A lone phenylalanine supplies the only aromatic ring at this site on a DsbA family protein from Streptomyces. Around it lies a mostly helical surface mixing aliphatic and acidic side chains. All structures and outcomes described here were computed, so every statement about binding is a prediction rather than a measurement.

Target sequence: MSDSSPARAVPVLDVWCELQCPDCRTALDDLRALRARYGDRLELRLRHFPLEKHKHAFAAAQAAEEAAAQGKLWPYVEAVLQRVAELDRKGEALLVEVARELGLDAEEVDTALVDGRHILIVDADQAEGKAIGVTGTPTYVIGGERLDGGKSQEGLRGRIEEIADRLLDEAGQAG

Starting minibinder, 66 residues: GIFRNKTLEELIEVIREIVKSDDFDEYFDDAIEAIEELARKGKVKEARYLIEKNIAKRKKLREKRQ

Here is the predicted structure of the unmutated complex.
């Protein structure tokens, strides 16, 4: 019997991020460590926040949503962030190239960049980020606490782990 | 750009003219619905972005056919 109950109280780490941001690239190490430590006990959720100063960030967010629809969100996000300087130079051609390298339907990614299918999702994430005070990337939200990582991420993983451990302990006490 | 100072209704009309062009393809079908919904929701900047992106894509396709 599969566990498909939506009532499970798994803590959520929201990461307000955009794929042309070098600081989000730096954050990948912490995100990998958090995934390794918590596995399914912590949900990492990408929230789009394309910065206006980054010409290709909005397109990259849309491409990431298409990669998610094809089941490879995080591999896609990581691959694009590893090549953020190349994104500056090549623009949207890189977004399609990465999709092809990962075995995605790259023509569908290219189509998604022009037919608008993911714009509302990206816009809703950005609007929610602005509403809670996000002004830069990466910004983390867990347990109602906003943690700003745009300039320095030193110590933020430790604080995230502290909050996650508390939330998991509280959920264990309730059960 | 060509959409500066246009009302939502004027933007929708420009989109419909694009759809009727001889080079219309499947991309513009899906884009038209998204553009209209964005305009209806008052998301003018997003609608303009998508219109301009599809115009640029169409120009590239015409250049490759020559």
């Amino acid at each position: 019997m599969s566990d498909s109950s939506p009532a499970r109280a798994v803590p959520v780490l929201d990461v307000w991020c955009e794929l042309q941001c070098p600081d989000c690239r730096t954050a990948l190490d912490d995100l990998r460590a958090l995934r390794a430590r918590y596995g399914d006990r912590l949900e990492l959720r990408l929230r789009h926040f394309p910065l206006e100063k980054h010409k290709h960030a909005f397109a990259a967010a849309q491409a990431a949503e298409e990669a998610a629809a094809q089941g490879k969100l995080w591999p896609y996000v990581e691959a694009v962030l590893q090549r953020v300087a190349e994104l500056d130079r090549k623009g949207e051609a890189l977004l399609v190239e990465v999709a092809r390298e990962l075995g995605l339907d790259a023509e569908e990614v290219d189509t998604a960049l022009v037919d608008g299918r993911h714009i509302l999702i990206v816009d809703a994430d950005q609007a929610e980020g602005k509403a809670i005070g996000v002004t830069g990337t990466p910004t983390y939200v867990i347990g109602g606490e906003r943690l700003d990582g745009g300039k320095s991420q030193e110590g933020l993983r430790g604080r995230i782990e502290e909050i996650a451990d508390r939330l998991l302990d509280e959920a264990g006490q309730a059960g | 750009g060509i959409f500066r100072n246009k009302t939502l209704e004027e933007l929708i009309e420009v989109i419909r003219e694009i759809v009727k062009s001889d080079d219309f393809d499947e991309y513009f079908d899906d884009a038209i619905e998204a553009i209209e919904e964005l305009a209806r929701k008052g998301k003018v900047k997003e609608a303009r972005y998508l219109i301009e992106k599809n115009i640029a894509k169409r120009k590239k396709l015409r250049e490759k056919r020559q």

Initially, the binder's second helix lay against target Val114 to Gly116 and Leu120, while its third reached target Phe58 and Ile119. Each candidate was made by editing the best binder so far, termed the reference, and was compared with it.

## Candidate 1

Glutamate in place of Arg4, with tryptophan in place of Tyr49, was expected to enhance affinity. In the third helix, Tyr49 had touched target Phe58 and Ile119; the larger indole also reached Ala59 and Gln62, although binder Leu50 lost target Val114. Loop position 4 made no lasting contact, so broader aromatic coverage seemed the likelier explanation. Both edits were carried forward.

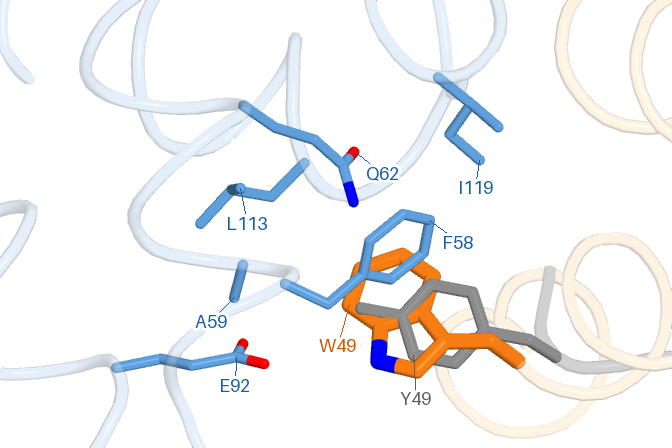
Tryptophan (new, orange) in place of Tyr49 (old, gray), with target residues (blue) including Phe58, Ala59, Gln62 and Ile119. In every panel, a dashed line is a polar contact in that particular model; the text goes by what most predictions agree on, which may be fewer bonds.

## Candidate 2

Isoleucine in place of Trp49 and arginine in place of Lys57 were expected to reduce affinity sharply. No reliable complex emerged. Arginine preserved the charge that had paired with target Asp110, whereas isoleucine probably could not cover the indole's patch around target Phe58.

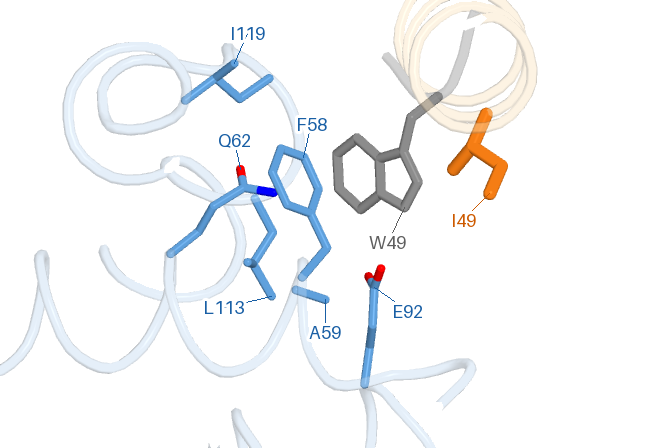
Isoleucine in place of Trp49, with target Phe58, Ala59, Gln62 and Ile119.

## Candidate 3

With glutamate in place of both Leu8 and Asp25, affinity was expected to rise. The binder shifted, bringing in its first helix: Glu8, unlike the leucine, met target Leu120, as did Glu9, while Ile12 reached target Gly116 and Arg117. Binder Leu38 and Trp49 left target Ile119, and Leu50 left Asp115. Position 25, in the second helix, remained unengaged. Glutamate's methylenes can rest against leucine while its charge stays solvated, which may have favored this arrangement. The candidate became the reference.

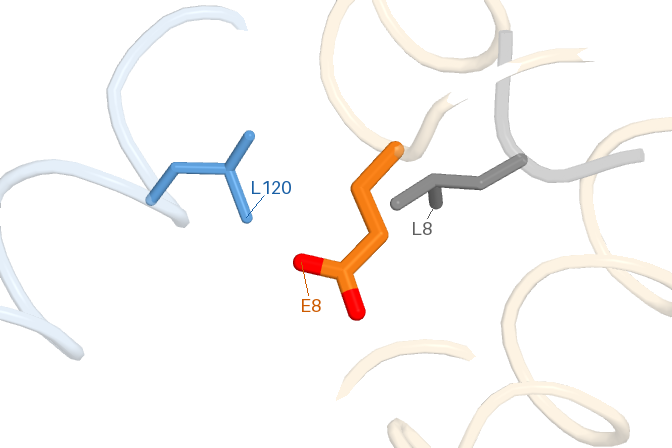
Glutamate in place of Leu8 beside target Leu120, with the old binder superposed on the new pose.

## Candidate 4

Aspartate in place of Asn5 and leucine in place of Lys6 were expected to enhance affinity. Neither loop position touched the target consistently before or after, and binder Ile12 lost target Arg117, so the contacts did not explain the gain. Both edits were retained.

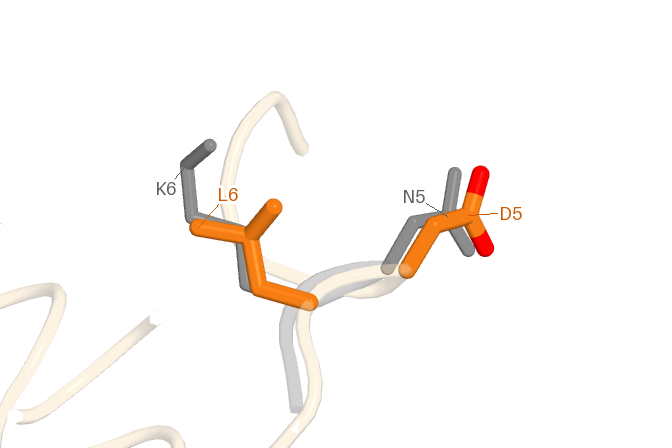
Aspartate in place of Asn5 and leucine in place of Lys6, with no target residue close enough to show.

## Candidate 5

Glycine in place of Ala31, with alanine in place of Lys64, was expected to reduce affinity greatly. Neither original residue held the target in the reference, and Gly31 only grazed target Val114 and Asp115. The binder moved, trading first-helix contacts with target Gly116 and Leu120 for others through binder Leu38 and Lys43. Glycine may have destabilized the second helix.

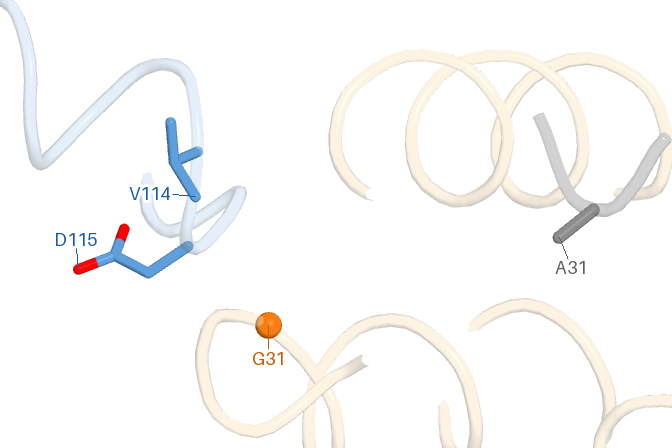
Glycine in place of Ala31 near target Val114 and Asp115, with the old binder superposed on the new pose.

## Candidate 6

Arginine in place of Lys20 and asparagine in place of Trp49 brought a large expected reduction in affinity. The binder could not be placed reliably. First-helix Lys20 had formed a salt bridge with target Glu108, which arginine might preserve. Trp49 had by then been contacting target Phe58, Ala59 and Glu92 and hydrogen bonding to the Leu113 backbone, a reach that asparagine, like isoleucine, probably lacked.

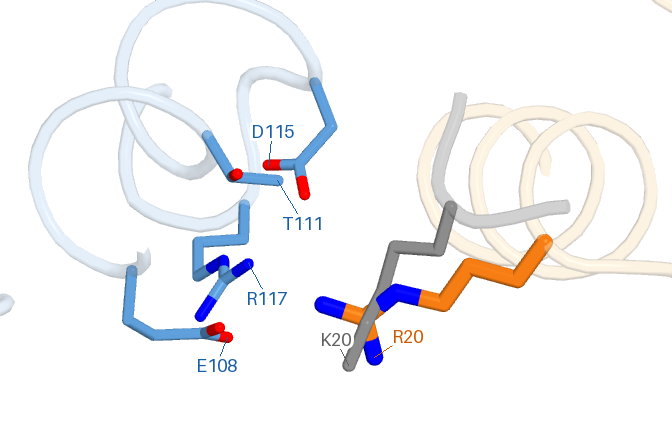
Arginine in place of Lys20, superposed on the earlier pose, with target Glu108 and Arg117.

## Candidate 7

For glycine in place of Glu8 and phenylalanine in place of Ile15, affinity was expected to fall steeply. No credible complex formed. Glycine removed the side chain resting on target Leu120, and a rigid ring may have crowded target Asp115, where first-helix Ile15 had sat.

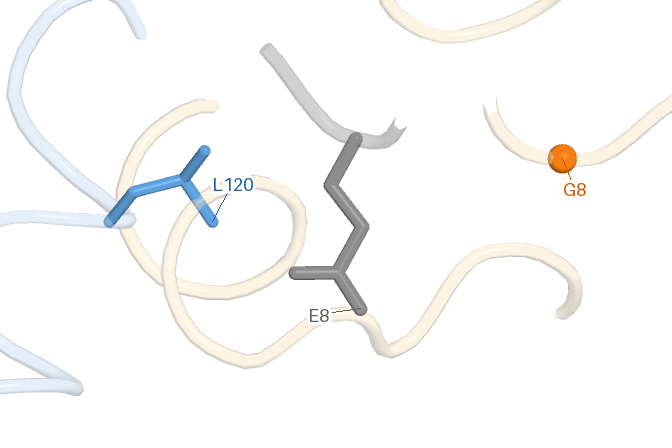
Glycine in place of Glu8, superposed on the earlier pose beside target Leu120.

## Candidate 8

Alanine in place of Ile12 and tyrosine in place of Arg16 were expected to reduce affinity markedly. In the first helix, Ile12 had covered target Gly116 and Leu120, and Arg16 had lain along Asp115 and Arg117. Neither replacement engaged, and the binder shifted, losing neighboring contacts while gaining others at target Phe58, Ile119 and Asp123. Alanine was probably too short to reach the glycine.

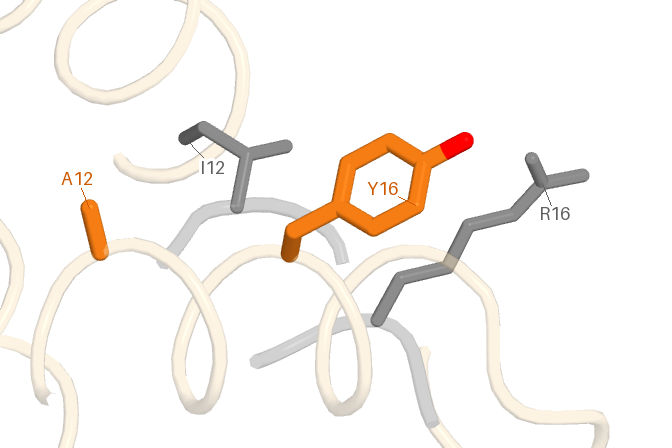
Alanine in place of Ile12 and tyrosine in place of Arg16, with the old binder superposed on the new pose and no target residue nearby.

## Candidate 9

Much lower affinity was expected from phenylalanine in place of Arg16 and glutamine in place of Leu50. The binder's placement became uncertain. Phenylalanine removed a positive charge beside target Asp115, while glutamine put a polar amide where third-helix Leu50 had met target Ile119; either could have been costly.

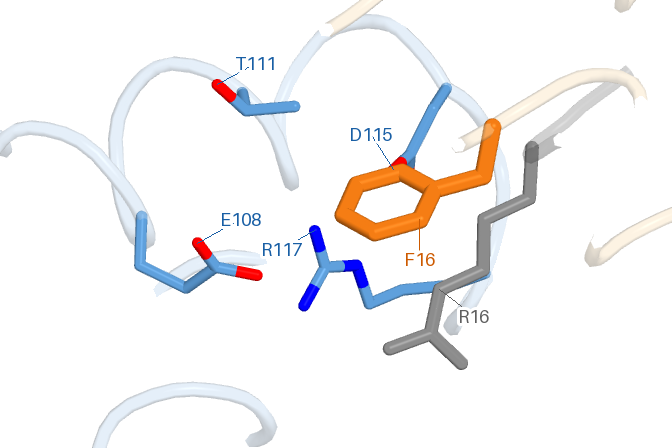
Phenylalanine in place of Arg16, with target Glu108, Asp115 and Arg117.

## Candidate 10

Valine in place of Glu8, with lysine in place of Glu46, was expected to reduce affinity substantially. No dependable pose remained. Third-helix Glu46 had touched target Ile119 and Asp123, so lysine might have relieved repulsion from the aspartate, but no benefit showed. Valine, a poor helix former, may have fitted badly beside target Leu120.

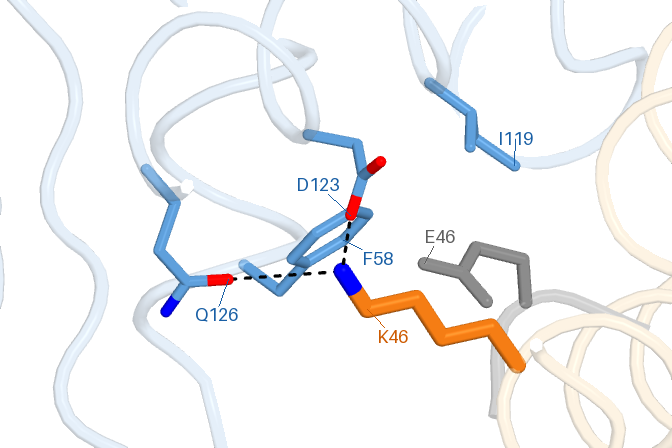
Lysine in place of Glu46, with target Phe58, Ile119, Asp123 and Gln126.

## Candidate 11

Lysine in place of Ile15 and phenylalanine in place of Lys43 were expected to cut affinity severely. The complex was poorly defined. Phenylalanine could not reproduce the salt bridge from loop residue Lys43 to target Asp123. Lysine offered target Asp115 an opposite charge, but perhaps not isoleucine's fit.

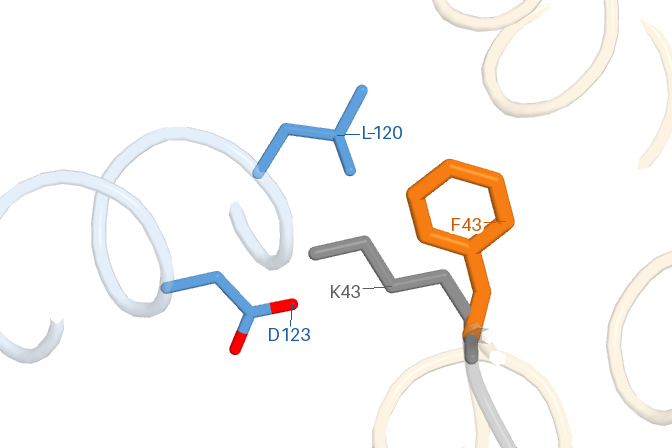
Phenylalanine in place of Lys43, superposed on the earlier pose with target Leu120 and Asp123.

## Candidate 12

With aspartate in place of Glu8 and proline in place of Lys57, a large drop in affinity was expected. Asp8 still touched target Leu120, but Pro57 lost the lysine's contact with target Val114 and probably distorted the third helix. Binder Ile12, Ile15 and Val19 let go of target Gly116, Asp115 and Val114, respectively, although binder Lys45 gained target Phe58 and a hydrogen bond to Gln126.

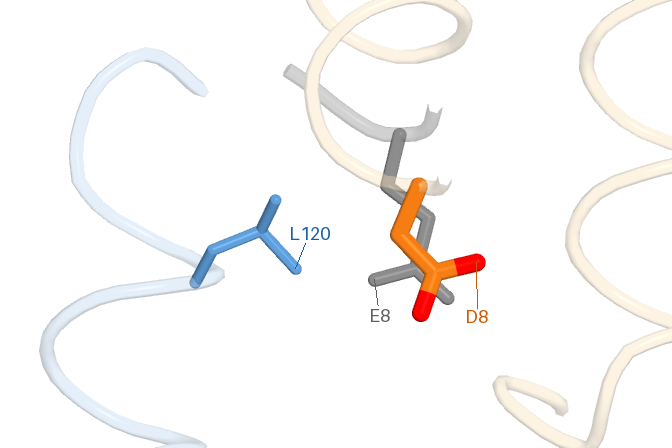
Aspartate in place of Glu8 beside target Leu120.

## Candidate 13

Valine in place of Ile15 and glutamate in place of Lys20 were expected to reduce affinity considerably. The shorter valine no longer reached target Asp115, and the charge reversal abolished the salt bridge to target Glu108, plausibly introducing repulsion. Binder contacts with target Asp123, and between Glu8 and target Leu120, also disappeared.

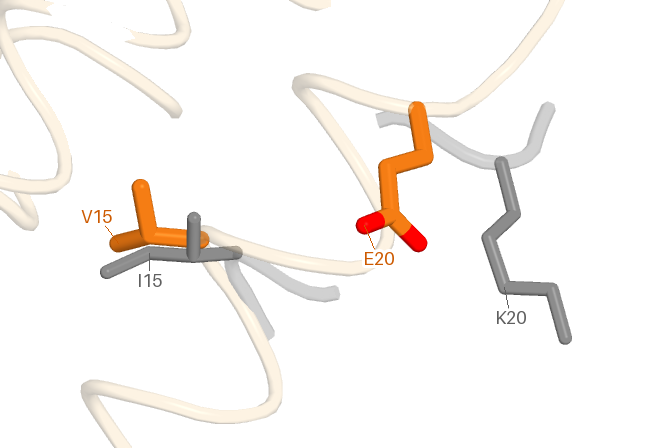
Valine in place of Ile15 and glutamate in place of Lys20, with the old binder superposed on the new pose and no target residue nearby.

## Candidate 14

Alanine in place of Glu9, with glutamate in place of Val19, left expected affinity far lower. No convincing pose was found. Alanine shortened a side chain touching target Leu120. First-helix Val19 had nestled against target Val114 and Asp115, where a longer, acidic residue probably suited neither the space nor the charge.

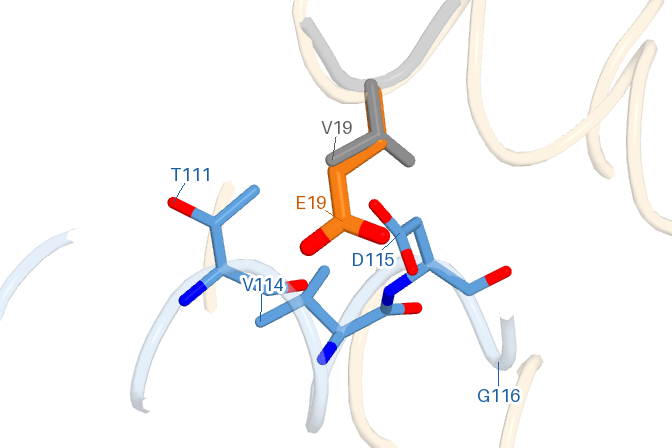
Glutamate in place of Val19, superposed on the earlier pose with target Val114, Asp115 and Gly116.

## Candidate 15

Glutamine in place of Glu8 and aspartate in place of Glu46 were expected to reduce affinity greatly. Although both were conservative, the binder had no reliable placement. The former contacts, with target Leu120 and with Ile119 and Asp123, did not readily explain so large a loss.

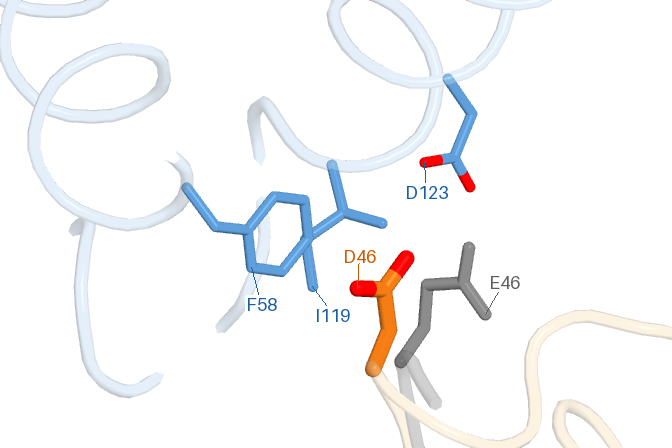
Aspartate in place of Glu46, superposed on the earlier pose with target Phe58, Ile119 and Asp123.

## Candidate 16

From glutamine in place of Arg16 and leucine in place of Val19, a steep decline in affinity was expected. The pose was unresolved. Glutamine, like the earlier aromatics, removed the positive charge beside target Asp115, and leucine may have overfilled the space against target Val114.

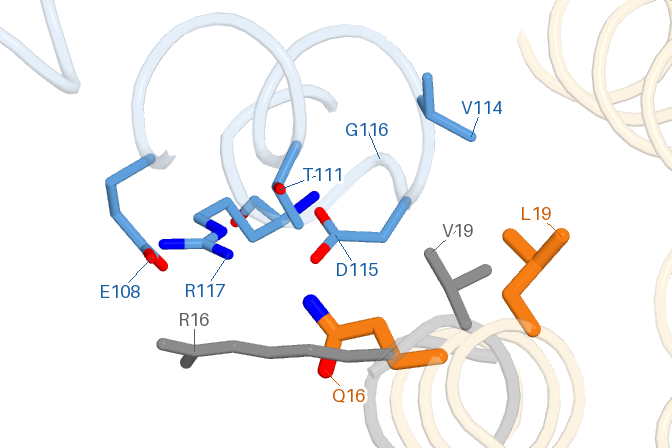
Glutamine in place of Arg16 and leucine in place of Val19, with target Val114, Asp115 and Arg117.

## Candidate 17

Tryptophan in place of Ile12 and phenylalanine in place of Leu50 were expected to reduce affinity sharply. No trustworthy complex resulted. Bulky rings may have obstructed the close approach that these aliphatic residues had made to target Gly116, Leu120 and Ile119.

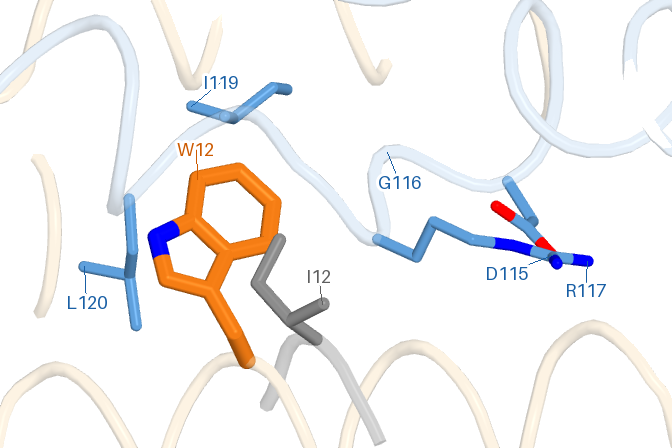
Tryptophan in place of Ile12, with target Gly116, Ile119 and Leu120.

## Candidate 18

Asparagine in place of Lys43, with tyrosine in place of Lys45, was expected to reduce affinity. Asn43 merely brushed target Leu120 and Asp123, forfeiting the salt bridge. Third-helix Lys45 had skimmed target Gln126, whereas Tyr45 met Phe58, and binder Ile12 regained target Arg117. These additions apparently did not offset the lost charge pair.

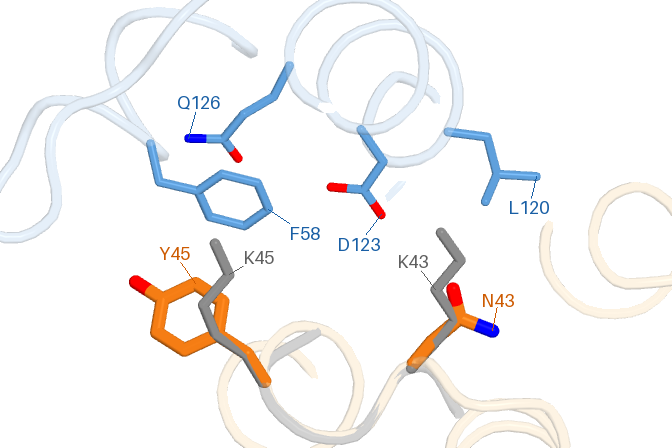
Asparagine in place of Lys43 and tyrosine in place of Lys45, with target Phe58, Leu120, Asp123 and Gln126.

## The resulting design

Candidate 4 was the best overall, with a confidently modelled interface and much higher expected affinity than the start. It carried Glu4, Asp5, Leu6, Glu8, Glu25 and Trp49.

Final sequence: GIFEDLTEEELIEVIREIVKSDDFEEYFDDAIEAIEELARKGKVKEARWLIEKNIAKRKKLREKRQ

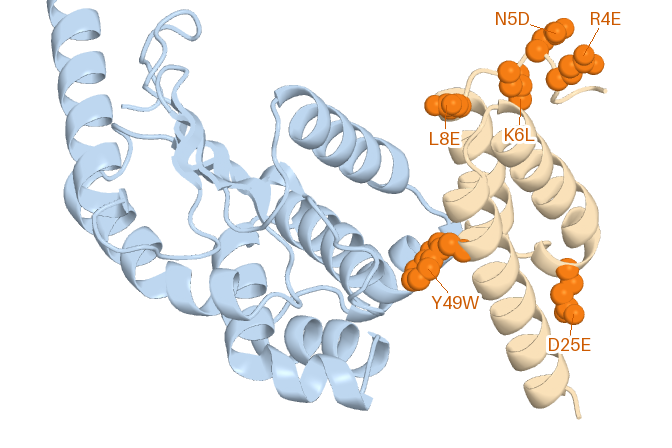
The final complex, with the target pale blue, the binder pale orange and side chains differing from the start as orange spheres.

Because edits came in pairs, preferences at individual positions remained inferences. The predictions favored a binder gripping the target's Val114 to Leu120 stretch with its first and third helices. Binder Ile12, Ile15, Val19 and Leu50 supplied closely fitted aliphatic side chains, Glu8 and Glu9 bordered target Leu120, and Glu46 lay against target Ile119. Position 49 favored a large aromatic beside target Phe58, with tryptophan also bonding to the Leu113 backbone. Binder Asn54 hydrogen bonded to the backbone of target Val114, which Lys57 also touched.

Around this core, the predictions favored positive binder residues facing target acids: Arg16 near Asp115, and Lys20, Lys43 and Lys53 paired with Glu108, Asp123 and Glu92, respectively. They argued against shrinking residue 49, resizing or adding polarity to the aliphatic contacts, replacing Glu8, removing those positive charges, and putting glycine or proline into the helices.